# Designing a nanobody against a Nocardioides sigma factor

The target is a sigma factor from Nocardioides.

Target sequence: MTTTPPRPTVVPDALDDTLAHLVQRASVGDLEAFGELYDATAGPVYGLALDVLGDADLACEVVREAFAELWAYAPSWTPAHGPAAAWIVATTHRLAVAHVRTHGTAVPAGPSNAAPVLDGLDPDEQHAVRLVYFGGRTVSQVAHSTGTSDGVVAGRLGSALRAIRDAARRDDVA

Starting nanobody, numbered sequentially along the chain: QVQLVETGGGLVQPGGSLRLSCTASGFTISNNFMTWYRQAPGKQRELVAVIGSSGSLTNYTDSVRGRFTISRDNTKNMVYLQMNSLKPEDTAVYYCNVLWSDSWGQGTQVTVSS

In silico complex, binder last:
């Protein structure tokens, strides 16, 4: 059982600066920067989730939830909160532990702020998010597999990410 | 067989230049951040440079900034490190790797001596 946070990984300064830069660009709506953030961190996020959950399918769901939450709340993050890597790890760990605590390793949709936001998206938007960011596919691969253009897939993804951010902004106003 | 092979190292005088190459086989680098690390004798391996999956995002450790340039060619499945204005402190074995991987190749030796 995971009752304590994982030990922090030593992350070189230049790499953490790069992650922080990507988070800051994502906070102002830069979709390309968010894609780079995913490419840089999806492996460690999956690895952490798998380590906590011991189940590959649940770990993939945590990856989906983590990146939706990172996108949604990037505007609220600053370097004053600590290293970007620490925020990403803490987000991932919290989501994975929530799955364990609710129903052991077999849990319905996660308890995170991100799951309801994803469910509220248009079906084409949900599909794009799930294929690009959670299936490991690129925009071009998704376009090919769905018989459409890169521009259409990118547009759907952009619309989905804007909707996620708008929902998160409403939740943050207290 | 997943493999990263580093080449281009050698002996060079201070102020000189070298270009390191990294050839990947058994997988594609296209969706991976790629890195160069180096390890001097008796020291821990340290990050030198990182490049994003598209090639547009790069960063460097402070000691090499402005002197070294990381680049990639996804169609050739290769990563490069252009090393200019070399100093004796740059003497090390240089390693190419996928970001976060702890599986290392043999590396390529760079020796900067007067």
């Amino acid at each position: 059982m995971t009752t304590t946070p994982p030990r922090p990984t030593v992350v070189p300064d230049a790499l953490d600066d790069t992650l922080a830069h990507l988070v800051q660009r994502a906070s102002v709506g830069d979709l390309e920067a968010f894609g780079e953030l995913y490419d840089a961190t999806a492996g460690p996020v999956y690895g952490l989730a798998l380590d906590v959950l011991g189940d590959a399918d649940l770990a993939c769901e945590v990856v989906r939830e983590a990146f939706a939450e990172l996108w949604a709340y990037a505007p609220s993050w600053t370097p004053a909160h600590g290293p970007a890597a620490a925020w990403i790890v803490a987000t991932t760990h919290r989501l994975a532990v929530a799955h364990v605590r609710t129903h052991g390793t077999a849990v319905p949709a996660g308890p995170s702020n991100a799951a309801p936001v994803l469910d509220g998206l248009d079906p084409d938007e949900q599909h794009a998010v799930r294929l690009v960011y959670f299936g490991g596919r690129t925009v071009s691969q998704v376009a090919h597999s769905t018989g459409t253009s890169d521009g259409v897939v990118a547009g759907r993804l952009g619309s989905a990410l804007r909707a996620i951010r708008d929902a998160a902004r409403r939740d943050d106003v207290a | 067989q997943v493999q990263l092979v580093e080449t281009g190292g050698g002996l060079v005088q201070p102020g000189g230049s070298l270009r390191l190459s990294c050839t990947a086989s058994g997988f594609t680098i296209s969706n991976n951040f790629m890195t160069w690390y180096r390890q001097a004798p008796g020291k821990q391996r340290e990050l030198v440079a990182v490049i994003g999956s598209s090639g547009s995002l790069t960063n460097y450790t402070d000691s090499v900034r402005g002197r070294f340039t990381i680049s990639r060619d996804n169609t050739k499945n290769m990563v490069y490190l252009q090393m200019n204005s070399l100093k004796p402190e740059d003497t090390a074995v240089y390693y190419c790797n996928v970001l976060w991987s702890d599986s290392w190749g043999q590396g390529t030796q760079v020796t900067v001596s007067s």

All structures and binding outcomes here are computed predictions, and none comes from an assay.

## 1. Positions 54 and 100

Following the substitutions serine 54 to arginine and tryptophan 100 to tyrosine, the target is predicted to be bound less well than by the starting design. Originally, Ser54 in CDR2 hydrogen-bonds to target Glu36. Trp100 in CDR3 rests against target Val11, Leu15 and Pro44 and hydrogen-bonds to the backbone of Ala40.

The mutant has no reliable placement on the target. Arginine may be too long for the serine's site, or tyrosine too small to replace tryptophan. The starting sequence remains our working design.

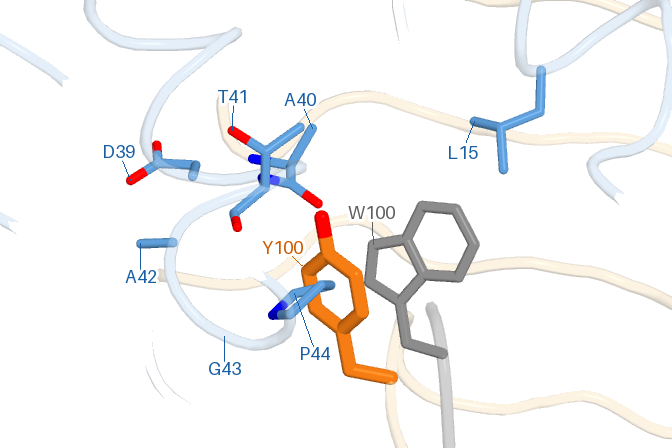
Tryptophan 100 to tyrosine, overlaid on the earlier pose near target Leu15, Ala40 and Pro44, with the old side chain gray, the new one orange and target residues blue. Dashes in these pictures mark polar contacts in a single prediction; some don't hold up in repeat predictions, and the text doesn't count them.

## 2. Positions 33 and 53

Predicted affinity following phenylalanine 33 to lysine and serine 53 to threonine turns out far lower. Phe33 in CDR1 lies against target Leu22, Glu36, Asp39 and Ala40, while Ser53 in CDR2 hydrogen-bonds to both of those acids.

No dependable pose emerges. Although lysine complements acids, it may cover Leu22 and Ala40 poorly, and threonine's extra methyl could crowd the hydrogen bonds. Neither substitution is kept.

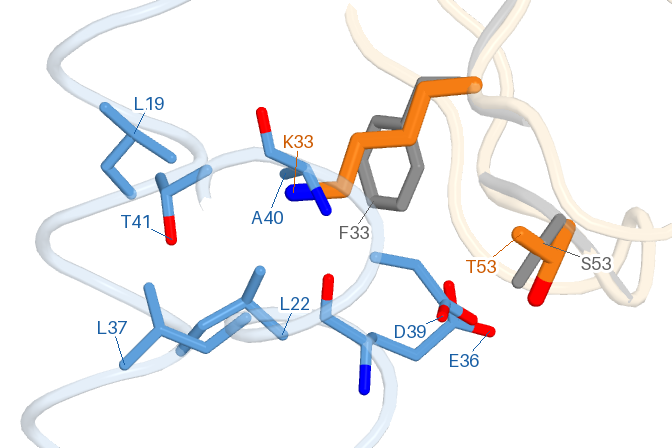
Phenylalanine 33 to lysine and serine 53 to threonine, overlaid near target Leu22, Glu36, Asp39 and Ala40.

## 3. Positions 33 and 59

Following phenylalanine 33 to leucine and asparagine 59 to leucine, the modelled complex is much less stable. Asn59 in CDR2 normally touches target Ala14 and hydrogen-bonds to its backbone and to Thr18.

Leucine resembles asparagine in size but cannot make these bonds, and at position 33 it lacks the flat face of a ring. Either loss could explain why the mutant finds no clear pose. The working design stands.

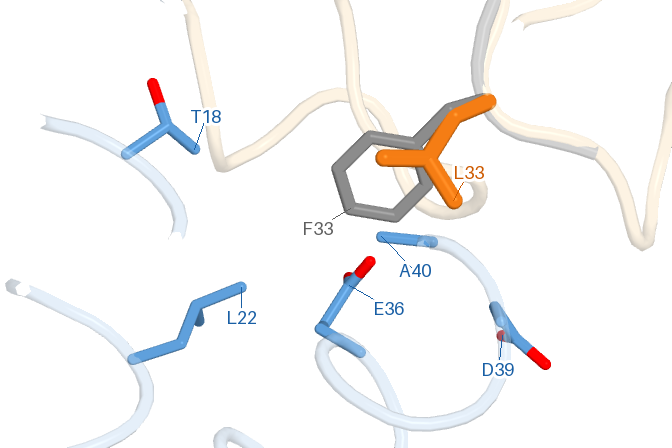
Phenylalanine 33 to leucine, overlaid near target Leu22, Glu36, Asp39 and Ala40.

## 4. Positions 31 and 56

Per the model, asparagine 31 to lysine with serine 56 to lysine probably enhances recognition of the target. In CDR1, Asn31 only grazes target Asp39 and Thr138, and Lys31 similarly grazes Asp39 and Gly136. In CDR2, Ser56 hardly reaches target Glu36, whereas Lys56 forms a salt bridge with Glu32.

Long, positive side chains plausibly suit this acidic surface, and little existing contact is sacrificed. Both lysines enter the working design.

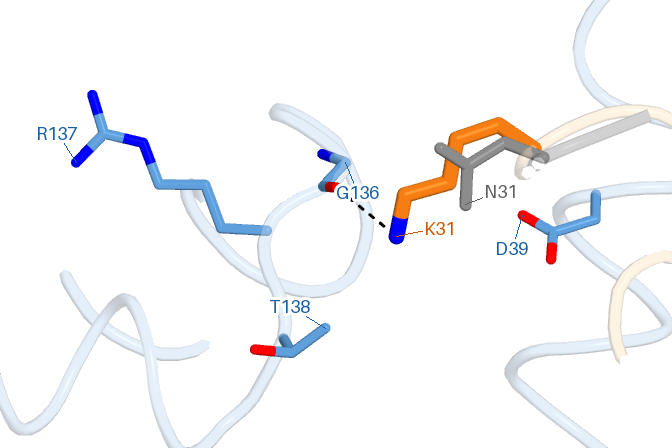
Asparagine 31 to lysine, beside target Asp39, Gly136 and Thr138.

## 5. Positions 50 and 57

Let's talk about valine 50 to isoleucine and leucine 57 to threonine, both in CDR2. Together they help predicted binding. Val50 touches target Leu15, and the longer Ile50 reaches Ala14 as well. Position 57 trades leucine's packing against target Thr18 and Leu22 for a threonine hydrogen bond to Glu36.

The gain could come from fuller nonpolar packing, the new polar bond, or both. The pair is carried forward.

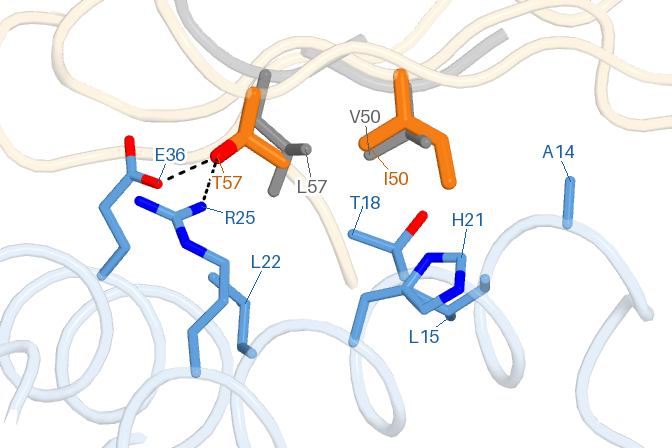
Valine 50 to isoleucine and leucine 57 to threonine, with target Ala14, Leu15, Thr18, Leu22 and Glu36.

## 6. Position 99

The complex formed by the target and the binder bearing leucine 99 to isoleucine is predicted to be about as tight as with the working design. Leu99 in CDR3 contacts target Leu15 and Ala40, while Ile99 retains only Leu15. Elsewhere, binder Trp100 gains target Leu19, and binder Ile50 loses Ala14.

These shifts may roughly cancel, suggesting some freedom in hydrophobic shape here. We retain Leu99.

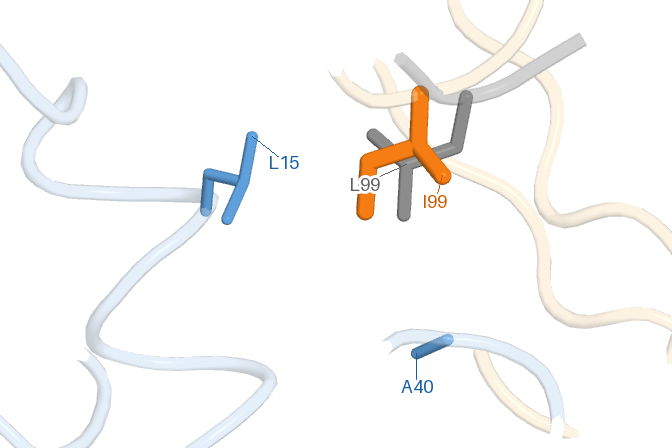
Leucine 99 to isoleucine, beside target Leu15 and Ala40.

## 7. Position 33

Following phenylalanine 33 to proline, the target is expected to be bound far worse than by the working design. The model cannot settle on a pose without the ring that spans target Leu22, Glu36, Asp39 and Ala40.

This single substitution shows that the position matters. However, proline also constrains the backbone, so lost packing may be only part of the cause. Phe33 stays.

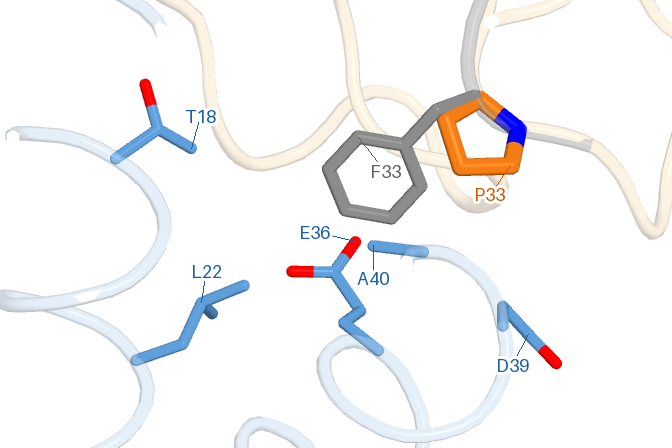
Phenylalanine 33 to proline, overlaid near target Leu22, Glu36, Asp39 and Ala40.

## 8. Positions 57 and 59

Computed affinity following threonine 57 to tyrosine and asparagine 59 to leucine turns out much lower, with no convincing pose. Thr57 bonds to target Glu36, and a bulky tyrosine may not fit its place. Leu59 again removes the amide that bonds to target Ala14 and Thr18. We cannot apportion the loss, and neither change is adopted.

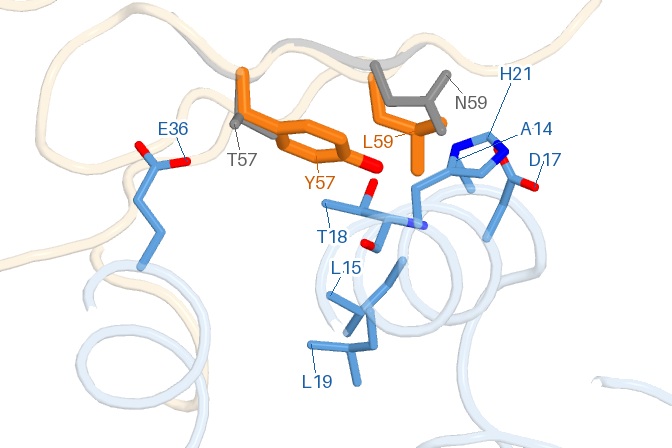
Threonine 57 to tyrosine and asparagine 59 to leucine, overlaid near target Ala14, Thr18 and Glu36.

## 9. Position 59

Following asparagine 59 to alanine, the predicted complex is far less stable, and its geometry becomes uncertain. Alanine is unlikely to clash, so the probable cause is the loss of the hydrogen bonds to target Thr18 and the Ala14 backbone. Both Leu59 mutants lack these bonding groups too. We keep Asn59.

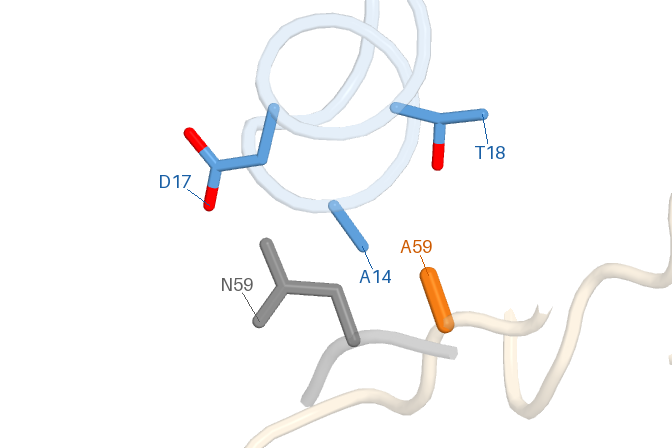
Asparagine 59 to alanine, beside target Ala14, Asp17 and Thr18.

## 10. Positions 59 and 100

Per the model, asparagine 59 to serine with tryptophan 100 to methionine probably impairs recognition severely. Serine can hydrogen-bond but may be too short to link target Ala14 and Thr18. Methionine offers less surface to target Leu15 and Pro44, and its side chain has no NH for the Ala40 backbone. The mutant lacks a trustworthy pose and is set aside.

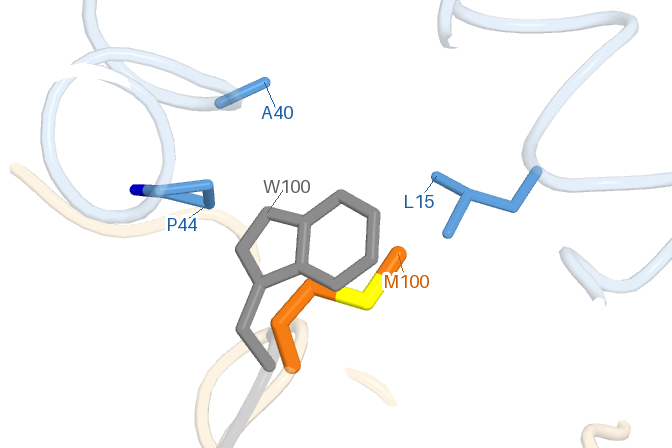
Tryptophan 100 to methionine, overlaid near target Leu15, Ala40 and Pro44.

## 11. Position 32

Let's talk about asparagine 32 to lysine in CDR1. It helps binding in the prediction. Neither residue makes a persistent target contact, although binder Ser54 gains a backbone hydrogen bond to target Glu36.

Direct contacts at position 32 do not explain the improvement. Longer-range attraction to the acidic surface or a small loop adjustment might. Lys32 joins the working design.

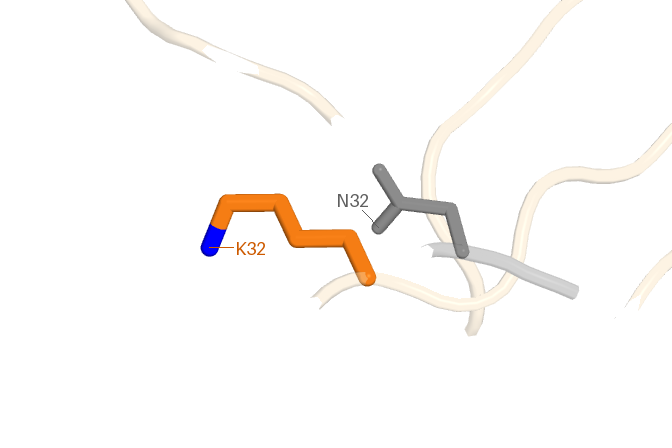
Asparagine 32 to lysine, with no target residue close enough to be drawn.

## 12. Positions 33 and 52

The complex with the binder bearing phenylalanine 33 to leucine and glycine 52 to alanine is predicted to be much looser, and its pose is unresolved. Gly52 in CDR2 just brushes target Glu36, so even a methyl might crowd that spot. Leu33 again removes the aromatic face from target Leu22 and Ala40, which could suffice by itself. Both substitutions are dropped.

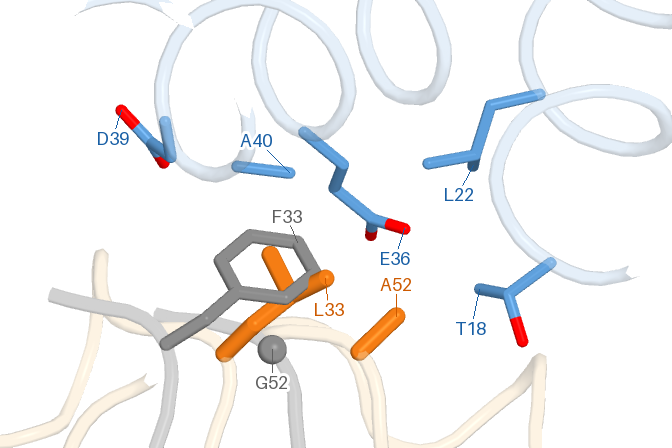
Phenylalanine 33 to leucine and glycine 52 to alanine, near target Leu22, Glu36, Asp39 and Ala40.

## 13. Positions 50 and 100

Following isoleucine 50 to glutamate and tryptophan 100 to tyrosine, the target is predicted to be bound far more weakly. Glutamate puts a charge where Ile50 meets nonpolar target Ala14 and Leu15. Tyrosine may reproduce neither Trp100's broad packing nor its bond to the Ala40 backbone. No reliable pose is found, and the working design is unchanged.

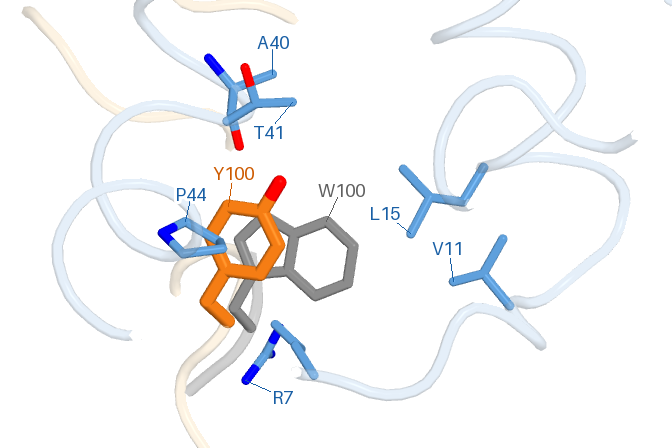
Tryptophan 100 to tyrosine, overlaid near target Val11, Leu15, Ala40 and Pro44.

## 14. Position 56

Predicted affinity following lysine 56 to valine turns out lower. Lys56 lies against target Glu32 and forms a salt bridge with it, whereas the short, neutral Val56 only skims Glu36.

This isolated change supports a real contribution from Lys56 within the model, probably through its charge and reach. The lysine stays.

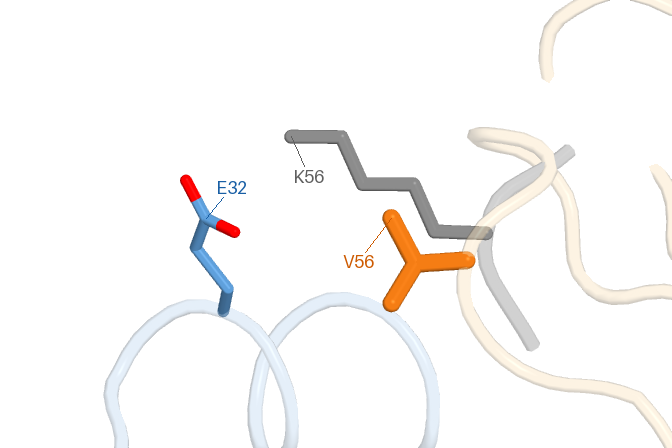
Lysine 56 to valine, beside target Glu32.

## 15. Positions 99 and 100

Following leucine 99 to valine and tryptophan 100 to asparagine, the computed complex is much less stable and has no well-defined pose. The original CDR3 pair covers target Val11, Leu15, Ala40 and Pro44. Shrinking both residues, and making one polar, probably leaves this patch poorly covered. Neither change is retained.

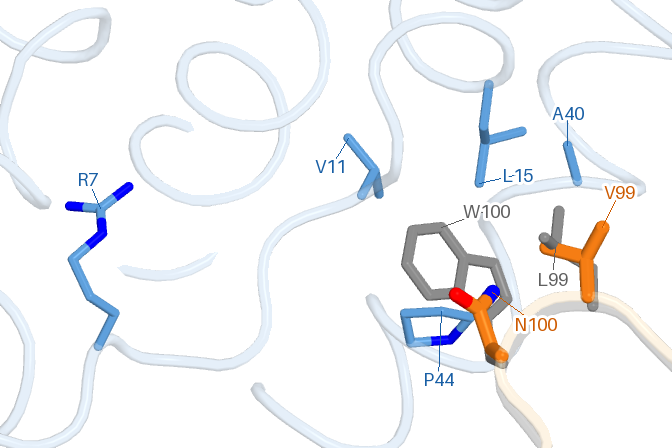
Leucine 99 to valine and tryptophan 100 to asparagine, near target Val11, Leu15, Ala40 and Pro44.

## 16. Position 99

Per the model, leucine 99 to glutamate probably damages recognition greatly. The mutant cannot be placed with confidence. Leu99 faces target Leu15 and Ala40, where a carboxylate would be costly to bury, and nearby Asp39 may repel it. Since isoleucine is tolerated, nonpolar character seems more important than exact shape. Leu99 remains.

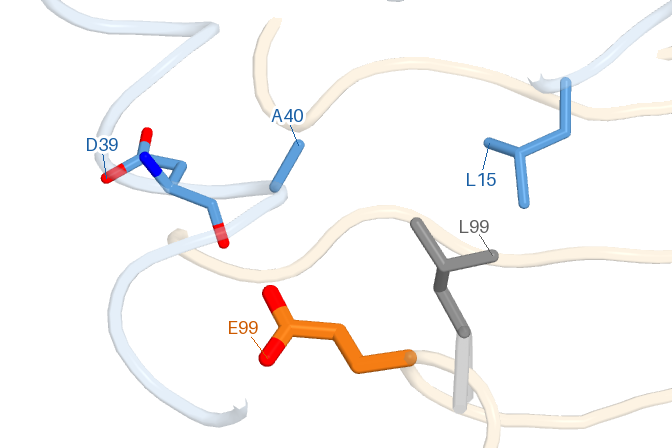
Leucine 99 to glutamate, overlaid near target Leu15, Asp39 and Ala40.

## 17. Positions 52 and 59

Let's talk about glycine 52 to aspartate and asparagine 59 to serine. The pair hurts predicted binding badly, leaving no credible pose. Aspartate adds bulk and negative charge where Gly52 approaches target Glu36. Serine again may fall short of Asn59's bonds to target Ala14 and Thr18. Either could be responsible, and both are discarded.

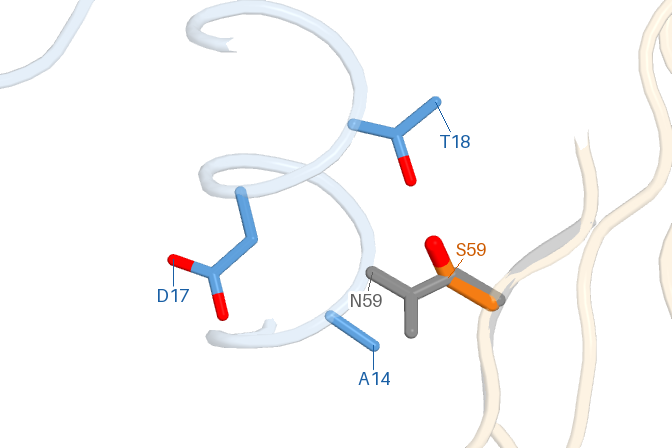
Asparagine 59 to serine, overlaid near target Ala14, Asp17 and Thr18.

## 18. Positions 53 and 100

The complex with the binder bearing serine 53 to valine and tryptophan 100 to serine is expected to be far looser. Valine lacks the hydroxyl that bonds Ser53 to target Asp39. Serine is presumably too small to replace Trp100 against target Val11, Leu15 and Pro44. The pose is again uncertain, and the working design stands.

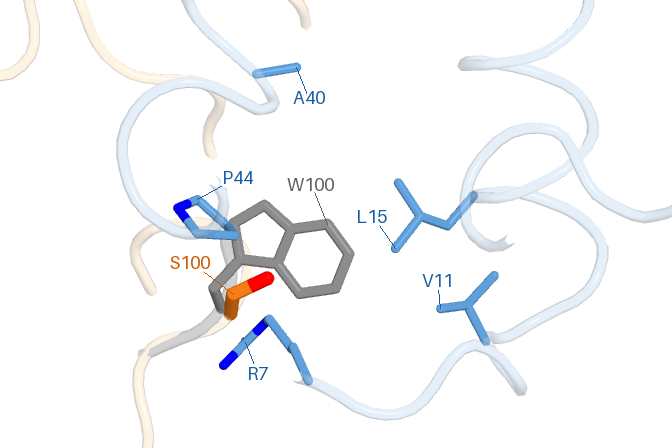
Tryptophan 100 to serine, overlaid near target Val11, Leu15, Ala40 and Pro44.

## What the predictions favor

The best design is mutant 11, which carries Lys31, Lys32, Ile50, Lys56 and Thr57. It is predicted to bind far better than the starting nanobody, with a confidently modelled interface.

Final sequence: QVQLVETGGGLVQPGGSLRLSCTASGFTISKKFMTWYRQAPGKQRELVAIIGSSGKTTNYTDSVRGRFTISRDNTKNMVYLQMNSLKPEDTAVYYCNVLWSDSWGQGTQVTVSS

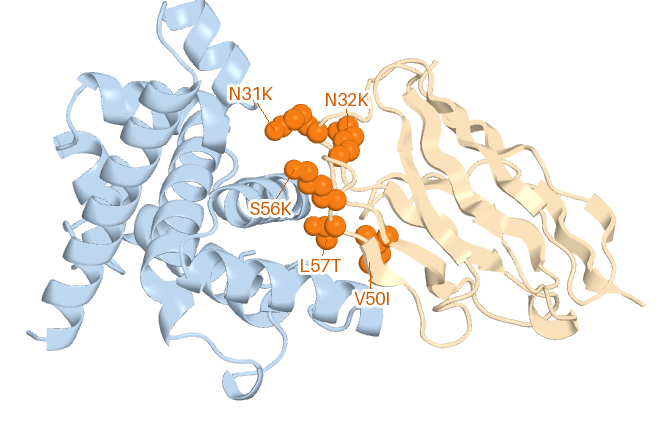
The final complex, with the target pale blue, the binder pale orange and side chains that differ from the start as orange spheres.

On the target's nonpolar surface, the predictions favor hydrophobic partners. Binder Ile50, Leu99 and Trp100 converge on target Leu15, Phe33 covers Leu22 and Ala40, and framework Leu47 meets Pro12. Position 99 accepts leucine or isoleucine. Tryptophan looks preferable at 100, although it is never replaced alone.

Hydrogen bonds appear to hold the binder in register. Asn59 links target Ala14 and Thr18, and the small hydroxyl residues Ser53, Ser54 and Thr57 serve target Asp39 and Glu36. Around them, positive charge is favored. In the final model, Lys56 pairs with target Glu32 and Lys31 with Asp39, while binder Lys32 helps without steady contact.

The predictions argue against replacing Phe33 or Asn59, putting an acid at 99, or trading Lys56 for a short nonpolar residue. With less certainty, because the evidence comes from paired substitutions, they also discourage shrinking Trp100, charging position 50 and enlarging Gly52.